# Antibody Fv variants against a bacterial thioesterase domain-containing protein

Target, a bacterial thioesterase domain-containing protein: MNDQQHFMRLERMYLSAPYNQQLYHNNTIKVTREQAIITTEVMEKHFHGAGAMHGSVYFKLLDDAAFFAVNSIIKDYMVYTVSFNVNLLRPVGTGIIKSVGMVKHQARNRLVAEANLYDQEGKLAACGTGNFMRSPLKLGEMPEYTRELSDEG

Starting Fv, numbered sequentially along each chain: VH: QVQLVQSGAEVKKPGASVKVSCKASGYTFGRGYMNWVRQAPRQGLEWMGMISLASGTTRYAQKFKDRVTMTRDTSTSTVYMELSSLRSEDTAVYYCARQVVSRTTSQYKEYWGQGTLVTVSS VL: DIVMTQTPLSLSVTPGQPASISCRSSESDPVLLLLSERYWYLHKPGQPPQLLIYLDSNRASGVPDRFSGSGSGTDFTLKISRVEAEDVGVYYCMQKFISPQTFGGGTKVEIK

In silico complex, binder last:
Amino acid sequence: MNDQQHFMRLERMYLSAPYNQQLYHNNTIKVTREQAIITTEVMEKHFHGAGAMHGSVYFKLLDDAAFFAVNSIIKDYMVYTVSFNVNLLRPVGTGIIKSVGMVKHQARNRLVAEANLYDQEGKLAACGTGNFMRSPLKLGEMPEYTRELSDEG
Amino acid sequence: QVQLVQSGAEVKKPGASVKVSCKASGYTFGRGYMNWVRQAPRQGLEWMGMISLASGTTRYAQKFKDRVTMTRDTSTSTVYMELSSLRSEDTAVYYCARQVVSRTTSQYKEYWGQGTLVTVSS
Amino acid sequence: DIVMTQTPLSLSVTPGQPASISCRSSESDPVLLLLSERYWYLHKPGQPPQLLIYLDSNRASGVPDRFSGSGSGTDFTLKISRVEAEDVGVYYCMQKFISPQTFGGGTKVEIK
Repeated sequence: MNDQQHFMRLERMYLSAPYNQQLYHNNTIKVTREQAIITTEVMEKHFHGAGAMHGSVYFKLLDDAAFFAVNSIIKDYMVYTVSFNVNLLRPVGTGIIKSVGMVKHQARNRLVAEANLYDQEGKLAACGTGNFMRSPLKLGEMPEYTRELSDEG
Repeated sequence: QVQLVQSGAEVKKPGASVKVSCKASGYTFGRGYMNWVRQAPRQGLEWMGMISLASGTTRYAQKFKDRVTMTRDTSTSTVYMELSSLRSEDTAVYYCARQVVSRTTSQYKEYWGQGTLVTVSS
Repeated sequence: DIVMTQTPLSLSVTPGQPASISCRSSESDPVLLLLSERYWYLHKPGQPPQLLIYLDSNRASGVPDRFSGSGSGTDFTLKISRVEAEDVGVYYCMQKFISPQTFGGGTKVEIK
């Protein structure tokens, strides 16, 4: 399987995941070697009681982008997020926001990736760094990864 | 497959309003964004704004912010763009364009309406 | 607003020959440029605009592989490896980094 097929299968797996379909809307993802860019629409349902985006949504978007950046270079298995540090920098309101994940370091059994989250005006709203490991879950056995690609979809 | 059918051409006087409709037929109306783009005679393409088909949230280009309203009706799968206080410079073909990512292929897709000519003349 | 400057303003191309259209963004923040939010459209008379390239380099569904896009810093390029008669029209670049989304001024492509 070449890199472009691997990236497209990762993107499809993200977009079809029930968590992403049911709790988030208008999601996009672009995976390239060592990088992933995710967008989503923040809505009032994502707010905490003070009327801005909940901290958990920051983590979700940062972790997902870093995760898929790491999995772009791991073709046989899913990775696990082992730990993730988040710095919350600005409150976020409704609208389209963007998360960019990039691989920082690859060692024997550990991968490190960073992610940045940009608000609707392109300003940095959060950043983070995560540690990842190869899991025992084979990509070749996951239906959404292995399903044949079609232009009719 | 998504098809977008826009309302017919309109002739308006300066100071009036116009409301252009864009009816979607397709599997997933509540996904994506509907953009509005216009082209005046002998001019390039100009983005006016967008509305989320999921939430109804809008963003408008600053140039139009005080004169444009975009709405959606999920029960009829229709988006509307209303432009008020019309001027002769607003004579243009107005397009709706839906952007969405296919869940089946992960491909980014755009679907464009046929365009609606709005003529503003005395 | 982000200005997208296209060059050339027009091209006259012999059928079968390559063509190249450039677009430069006034946005220079390297972080925003990583988002790759640049698009190419072809607008033929009597038809709505047609998406050719999304996110710098991805061909839209049904677009022939003679079309390719690439980005480098503020520059974004559309290449047509062999121009055909059906490729005649006005080409526009577009950015979606920052609202308002903005188009370039257009490049008219004609057959010699």

All structures and binding effects below were predicted by computation, and none was measured experimentally.

## The heavy-chain loops and neighboring light-chain sites

The first design combined heavy G32P in CDR-H1 with heavy Q107I in CDR-H3. The Gly32 backbone had hydrogen-bonded to target Asn26, while Gln107 had no stable contact. Adding these mutations was predicted to make binding far weaker, and the starting Fv remained the working design. The variant could not be placed reliably on the target. Proline restricts the backbone and lacks an amide hydrogen, so it may have disrupted the Asn26 bond, although its effect was not isolated.

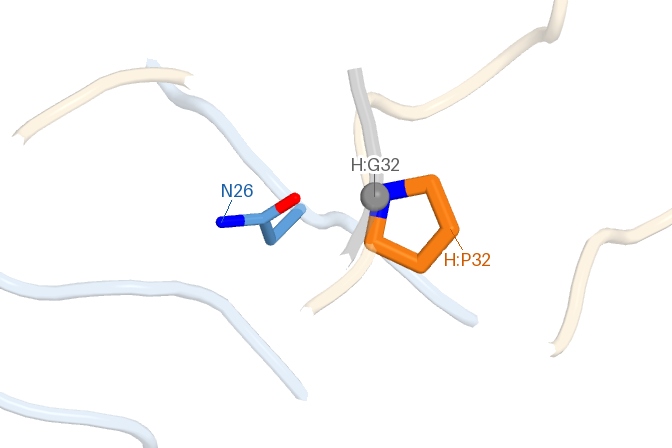
Heavy G32P beside target Asn26, with the old residue in gray, the new one in orange and the target in blue. Here and below, any dashes link polar atoms that lie close in one sampled model; the text goes by what most predictions agree on, which may be fewer bonds.

Heavy S102I and T104S both lay in CDR-H3, where Ser102 had grazed target Leu15 and Thr104 had grazed target Arg12 and Arg147. Predicted affinity went sharply down, and the pair was dropped. No dependable binding mode emerged. Such marginal contacts did not explain so large a loss, which may have reflected a change in loop shape.

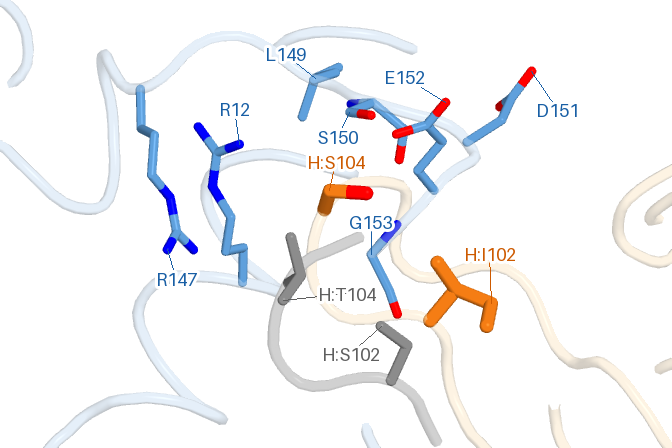
Heavy S102I and T104S, overlaid on the earlier pose, with target Arg12, Arg147 and Leu149 through Gly153.

Heavy G30T in CDR-H1 and light I98F in CDR-L3 replaced two residues without persistent target contacts. This variant's modelled grip was tighter than before, and it became the working design. Heavy Thr30 lightly touched target Asn26, as light Phe98 did target Glu121. Elsewhere, heavy Arg59 gained contact with target Gln120, and light Pro30 took over target Tyr118 from light Val31, which moved to target Ile37. Packing against target His25 and Gly122 was lost. The benefit may have come from this resettling of the interface, and neither mutation could be credited alone.

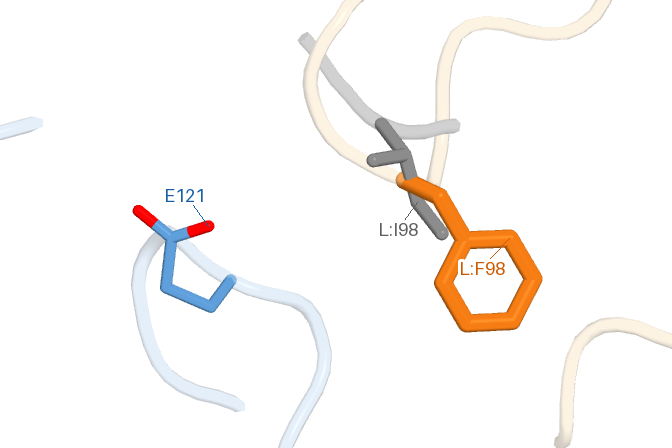
Light I98F beside target Glu121.

Heavy S106D altered a CDR-H3 serine that had rested against target Glu11 and hydrogen-bonded to it. The mutation was expected to weaken binding and was not kept. Asp106 met target Met8 and formed a salt bridge and a backbone hydrogen bond with target Lys30, but it also lay close to the negative Glu11. The loop gained hydrogen bonds to target Asp151, while heavy-chain contacts with target Gln21, Thr28 and Glu121 disappeared. Charge repulsion probably displaced the loop at a cost that the new bonds did not repay.

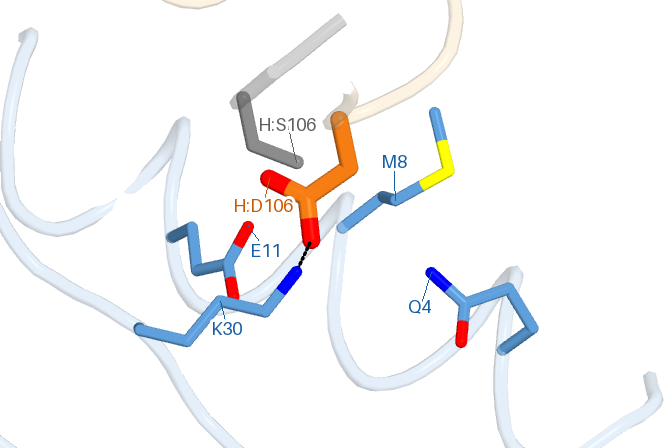
Heavy S106D with target Gln4, Met8, Glu11 and Lys30, the old binder overlaid on the new pose.

Heavy Y33E was paired with light D29N in CDR-L1. Heavy Tyr33 had lain against target Asn26 and Ile96, whereas light Asp29 had no regular partner. The variant's predicted grip was far looser, and it was set aside. No well-defined complex was obtained. A plausible cause was the exchange of an aromatic ring for a carboxylate beside the nonpolar Ile96, though the light-chain mutation may have contributed.

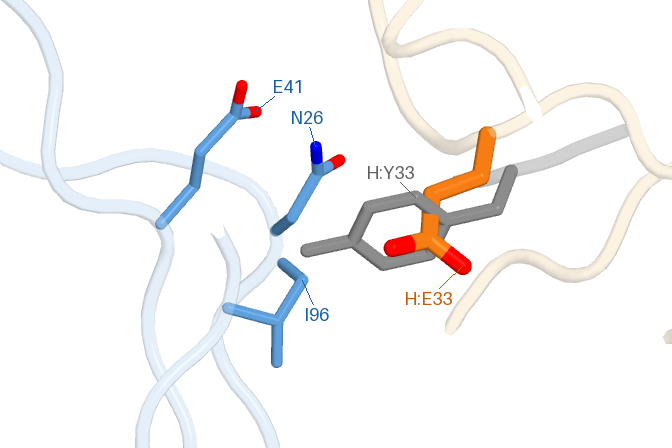
Heavy Y33E with target Asn26, Glu41 and Ile96.

Heavy G32D changed only the glycine whose backbone bonded to target Asn26. Computed affinity went down, so glycine was retained. Asp32 preserved the bond, and heavy Tyr33 gained contact with target Glu41. In CDR-H3, however, Arg103 lost its packing against target Gln21 and Thr104 lost its hydrogen bond to the target Ser150 backbone. A side chain at heavy position 32 apparently altered how the loops sat on the target.

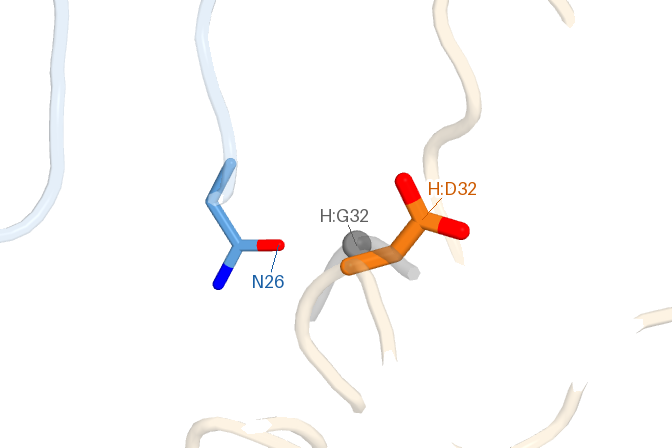
Heavy G32D beside target Asn26.

Heavy G32S put a small, neutral side chain at the same site next to target Asn26. It was predicted to make binding weaker and was not carried forward. The backbone bond survived, and the contacts gained and lost matched those seen with aspartate. Charge was therefore an unlikely explanation, and the position seemed to depend on glycine's small size or backbone freedom.

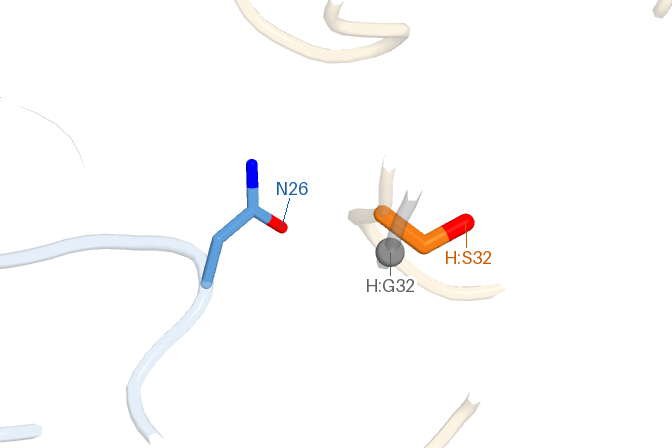
Heavy G32S beside target Asn26.

## The light-chain loops with CDR-H1 and CDR-H2

Light L32S replaced a CDR-L1 leucine that had packed against target Gln35 and Met102. Predicted affinity stayed about level, and the working design was unchanged. Ser32 hydrogen-bonded to target Gln35, while light Val31 lost contact with target Ile37. The polar bond may have roughly offset the lost packing.

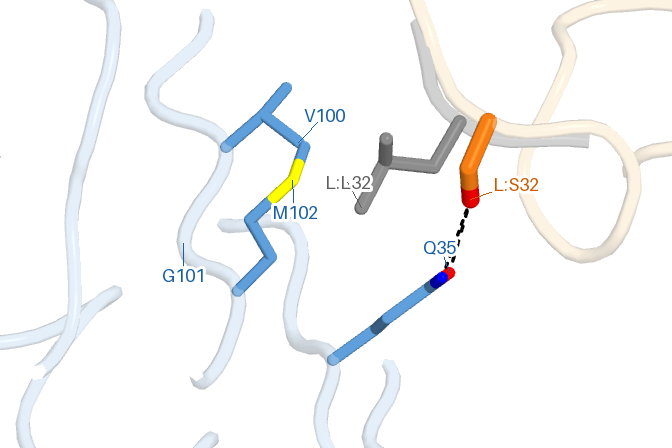
Light L32S with target Gln35, Val100, Gly101 and Met102.

The next design carried heavy S55R in CDR-H2 and light S99D in CDR-L3. Heavy Ser55 had hydrogen-bonded to target Glu41 and contacted Met43, and light Ser99 had brushed target Gln120 and Glu121. The modelled grip was much looser than before, and both serines were retained. The complex had no reliable geometry. Arginine may have been too bulky for its site, and aspartate may have been repelled by target Glu121.

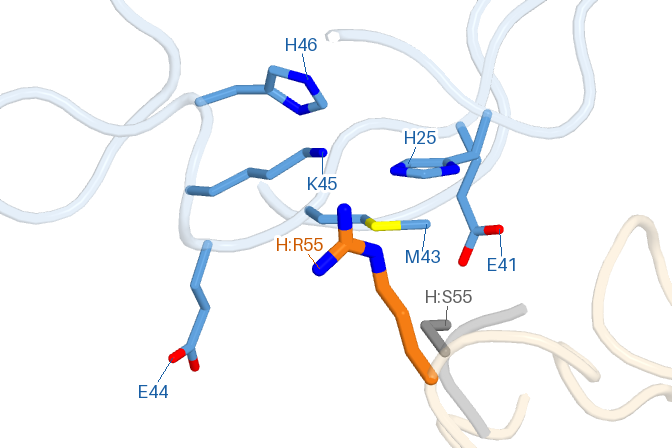
Heavy S55R, overlaid on the earlier pose, with target residues including His25, Glu41 and Met43.

Heavy G32L and light E37Q changed the glycine bonded to target Asn26 and a CDR-L1 glutamate that had packed against target Lys98 in a salt bridge. Together they were expected to weaken binding greatly, and neither was kept. The Fv found no clear placement. Glutamine could not preserve the charge pair, and leucine probably disturbed the glycine site, but their shares could not be separated.

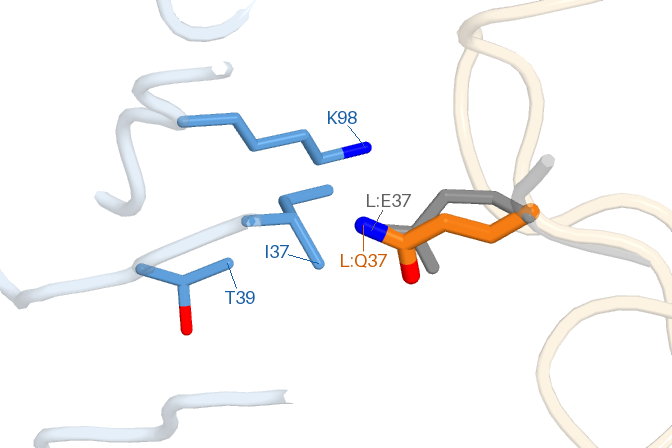
Light E37Q, overlaid on the earlier pose, with target Ile37, Thr39 and Lys98.

Heavy G32Q was combined with light F98R. The glycine had bonded to target Asn26, and the phenylalanine had only just reached target Glu121. Computed affinity fell steeply, and the design was discarded. Its contacts could not be assigned with confidence. Any attraction between light Arg98 and Glu121 was apparently insufficient, and loss of the glycine was again a likely contributor.

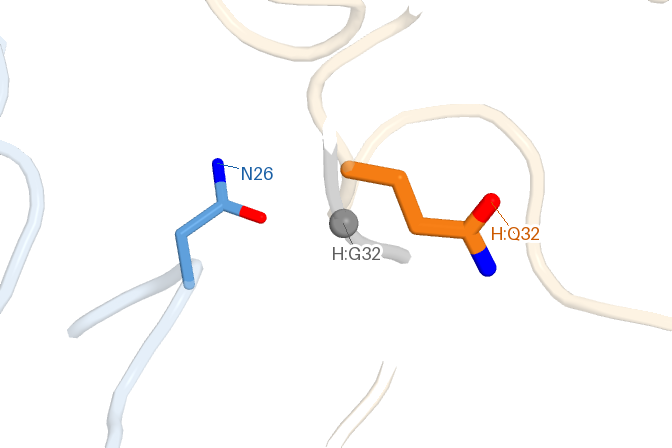
Heavy G32Q beside target Asn26.

Heavy G32P, at the target Asn26 contact, was next paired with light F97L. In CDR-L3, Phe97 had packed against target Lys98, Tyr118 and Gly122, and its backbone had hydrogen-bonded to Lys98. This variant's predicted hold was far looser, leaving the working design in place. No trustworthy arrangement was found. Leucine may have covered the patch less well than the ring, but the proline alone might have accounted for the loss.

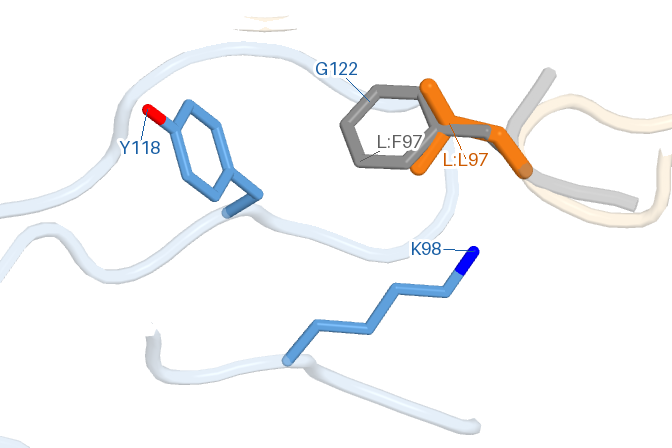
Light F97L, overlaid on the earlier pose, with target Lys98, Tyr118 and Gly122.

## The interface rim and the surface around target Ile96

Heavy Y27R in CDR-H1 and light L55I in CDR-L2 replaced residues that had rested on target Gly153 and Lys30, respectively. Adding them was predicted to tighten binding, and both entered the working design. Heavy Arg27 lightly touched target Glu152, and light Ile55 stayed against Lys30. Light Leu34 and Asn58 gained contacts with target Thr32 and Lys30, respectively. Attraction to the acidic Glu152, better seating of the light chain, or both could have supplied the gain.

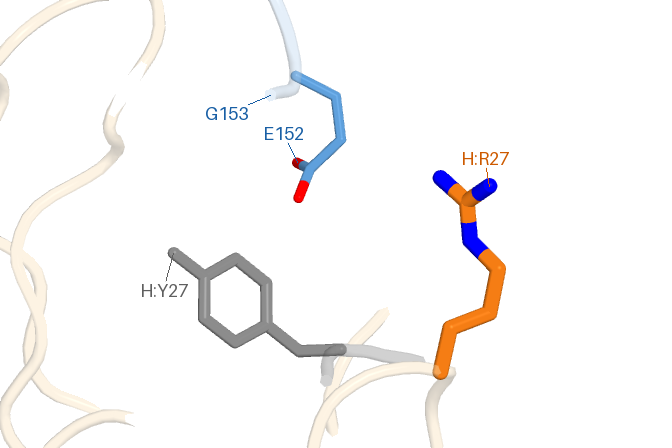
Heavy Y27R with target Glu152 and Gly153.

Heavy R59Y in CDR-H2 and light F98Y both involved target Glu121, which had formed a salt bridge with the arginine and a glancing contact with the phenylalanine. Predicted affinity was essentially flat, and the pair was not adopted. Heavy Tyr59 hydrogen-bonded to target Glu41 and lay against target Gly95 and Ile96, while light Tyr98 still grazed Glu121. The new contacts may have compensated for the salt bridge, which did not appear essential.

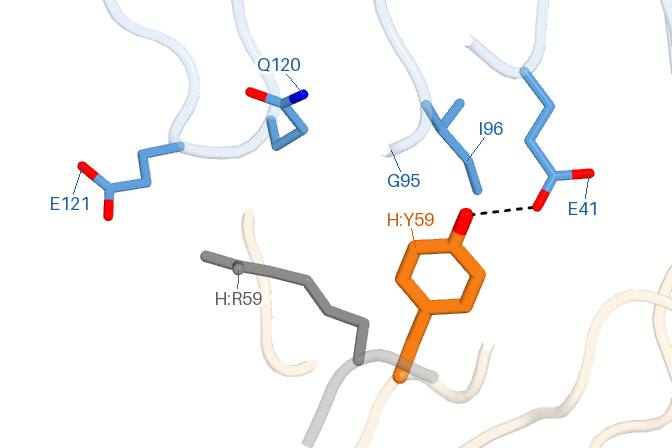
Heavy R59Y with target Glu41, Gly95, Ile96, Gln120 and Glu121.

Heavy Y33N and light L33I replaced the ring lying against target Asn26 and Ile96 and a leucine that had skimmed target Gln35. The variant's computed grip was looser, and it was dropped. Heavy Asn33 scarcely reached Asn26, and light Ile33 had no lasting contact. Heavy Met50 also lost target Ile96, and light Asn58 lost target Lys30. As with Y33E, removal of aromatic packing was the likely cause, although neither design isolated it.

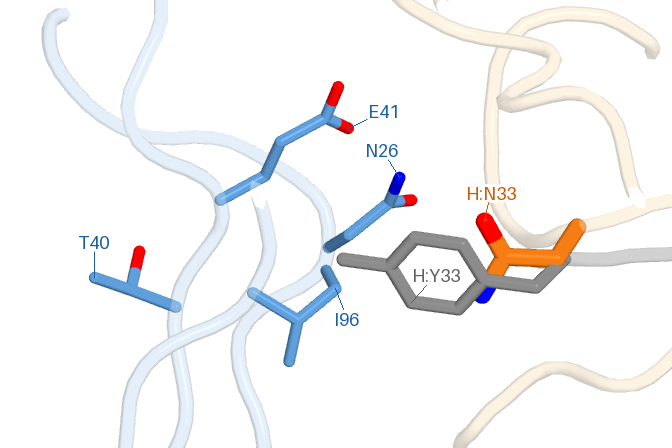
Heavy Y33N with target Asn26, Thr40, Glu41 and Ile96.

Light L32R changed the leucine that by then contacted target Gln35, Val100 and Met102. The mutation was expected to make binding tighter and was carried into the working design. Arg32 hydrogen-bonded to the backbone of target Glu121. Along CDR-L1, Val31 moved from target Val100 to target Tyr118 in place of light Pro30, Leu34 took up Val100, and Leu35 gained a backbone hydrogen bond to target Lys98. Since serine had made little difference here, the gain probably came from arginine's long reach and the accompanying loop shift, rather than from removing leucine.

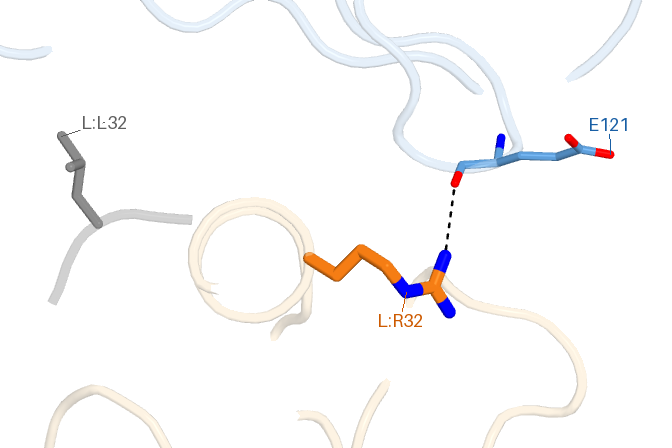
Light L32R beside target Glu121, the old binder overlaid on the new pose.

Heavy G32A and S52D altered two residues that had hydrogen-bonded to target Asn26, with Ser52 in CDR-H2 also bonding to target Glu41. Modelled affinity dropped sharply, and neither mutation was kept. No convincing bound structure resulted. Aspartate probably faced repulsion from Glu41, and even alanine may have disturbed the glycine site.

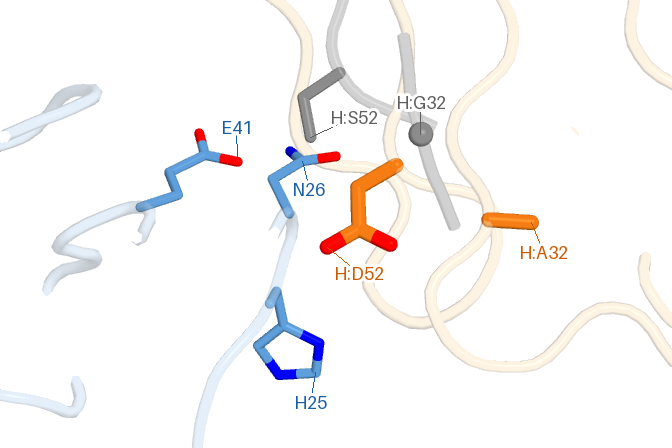
Heavy G32A and S52D with target His25, Asn26 and Glu41.

## The complete interface

The best design carried heavy Y27R and G30T with light L32R, L55I and I98F, and its predicted binding was far better than that of the starting Fv.

Final sequence: VH: QVQLVQSGAEVKKPGASVKVSCKASGRTFTRGYMNWVRQAPRQGLEWMGMISLASGTTRYAQKFKDRVTMTRDTSTSTVYMELSSLRSEDTAVYYCARQVVSRTTSQYKEYWGQGTLVTVSS VL: DIVMTQTPLSLSVTPGQPASISCRSSESDPVRLLLSERYWYLHKPGQPPQLLIYIDSNRASGVPDRFSGSGSGTDFTLKISRVEAEDVGVYYCMQKFFSPQTFGGGTKVEIK

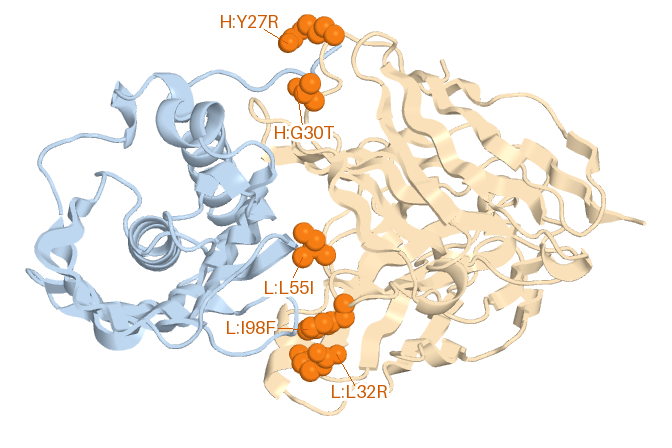
The final complex, with the target in pale blue, the binder in pale orange and side chains that differ from the start as orange spheres.

The predictions favored small heavy-chain residues at close polar contacts: Gly32 at target Asn26, Ser52 and Ser55 at target Glu41, and Ser106 at target Glu11. They also favored an aromatic ring at heavy position 33 against target Asn26 and Ile96. In the confidently modelled final complex, the light chain surrounded target Lys98 with acidic Glu37 and nonpolar Leu35 and Phe97. Target Glu121 was engaged by the ring of light Phe98 and by a long hydrogen-bond donor, light Arg32.

Single mutations gave the clearest predicted guidance, which was to keep glycine at heavy 32, use arginine at light 32 and avoid aspartate at heavy 106. Paired mutations argued more tentatively against acids at heavy 33, heavy 52 and light 99, bulk at heavy 55, changes at heavy 102 and 104, and loss of the charge or ring beside target Lys98.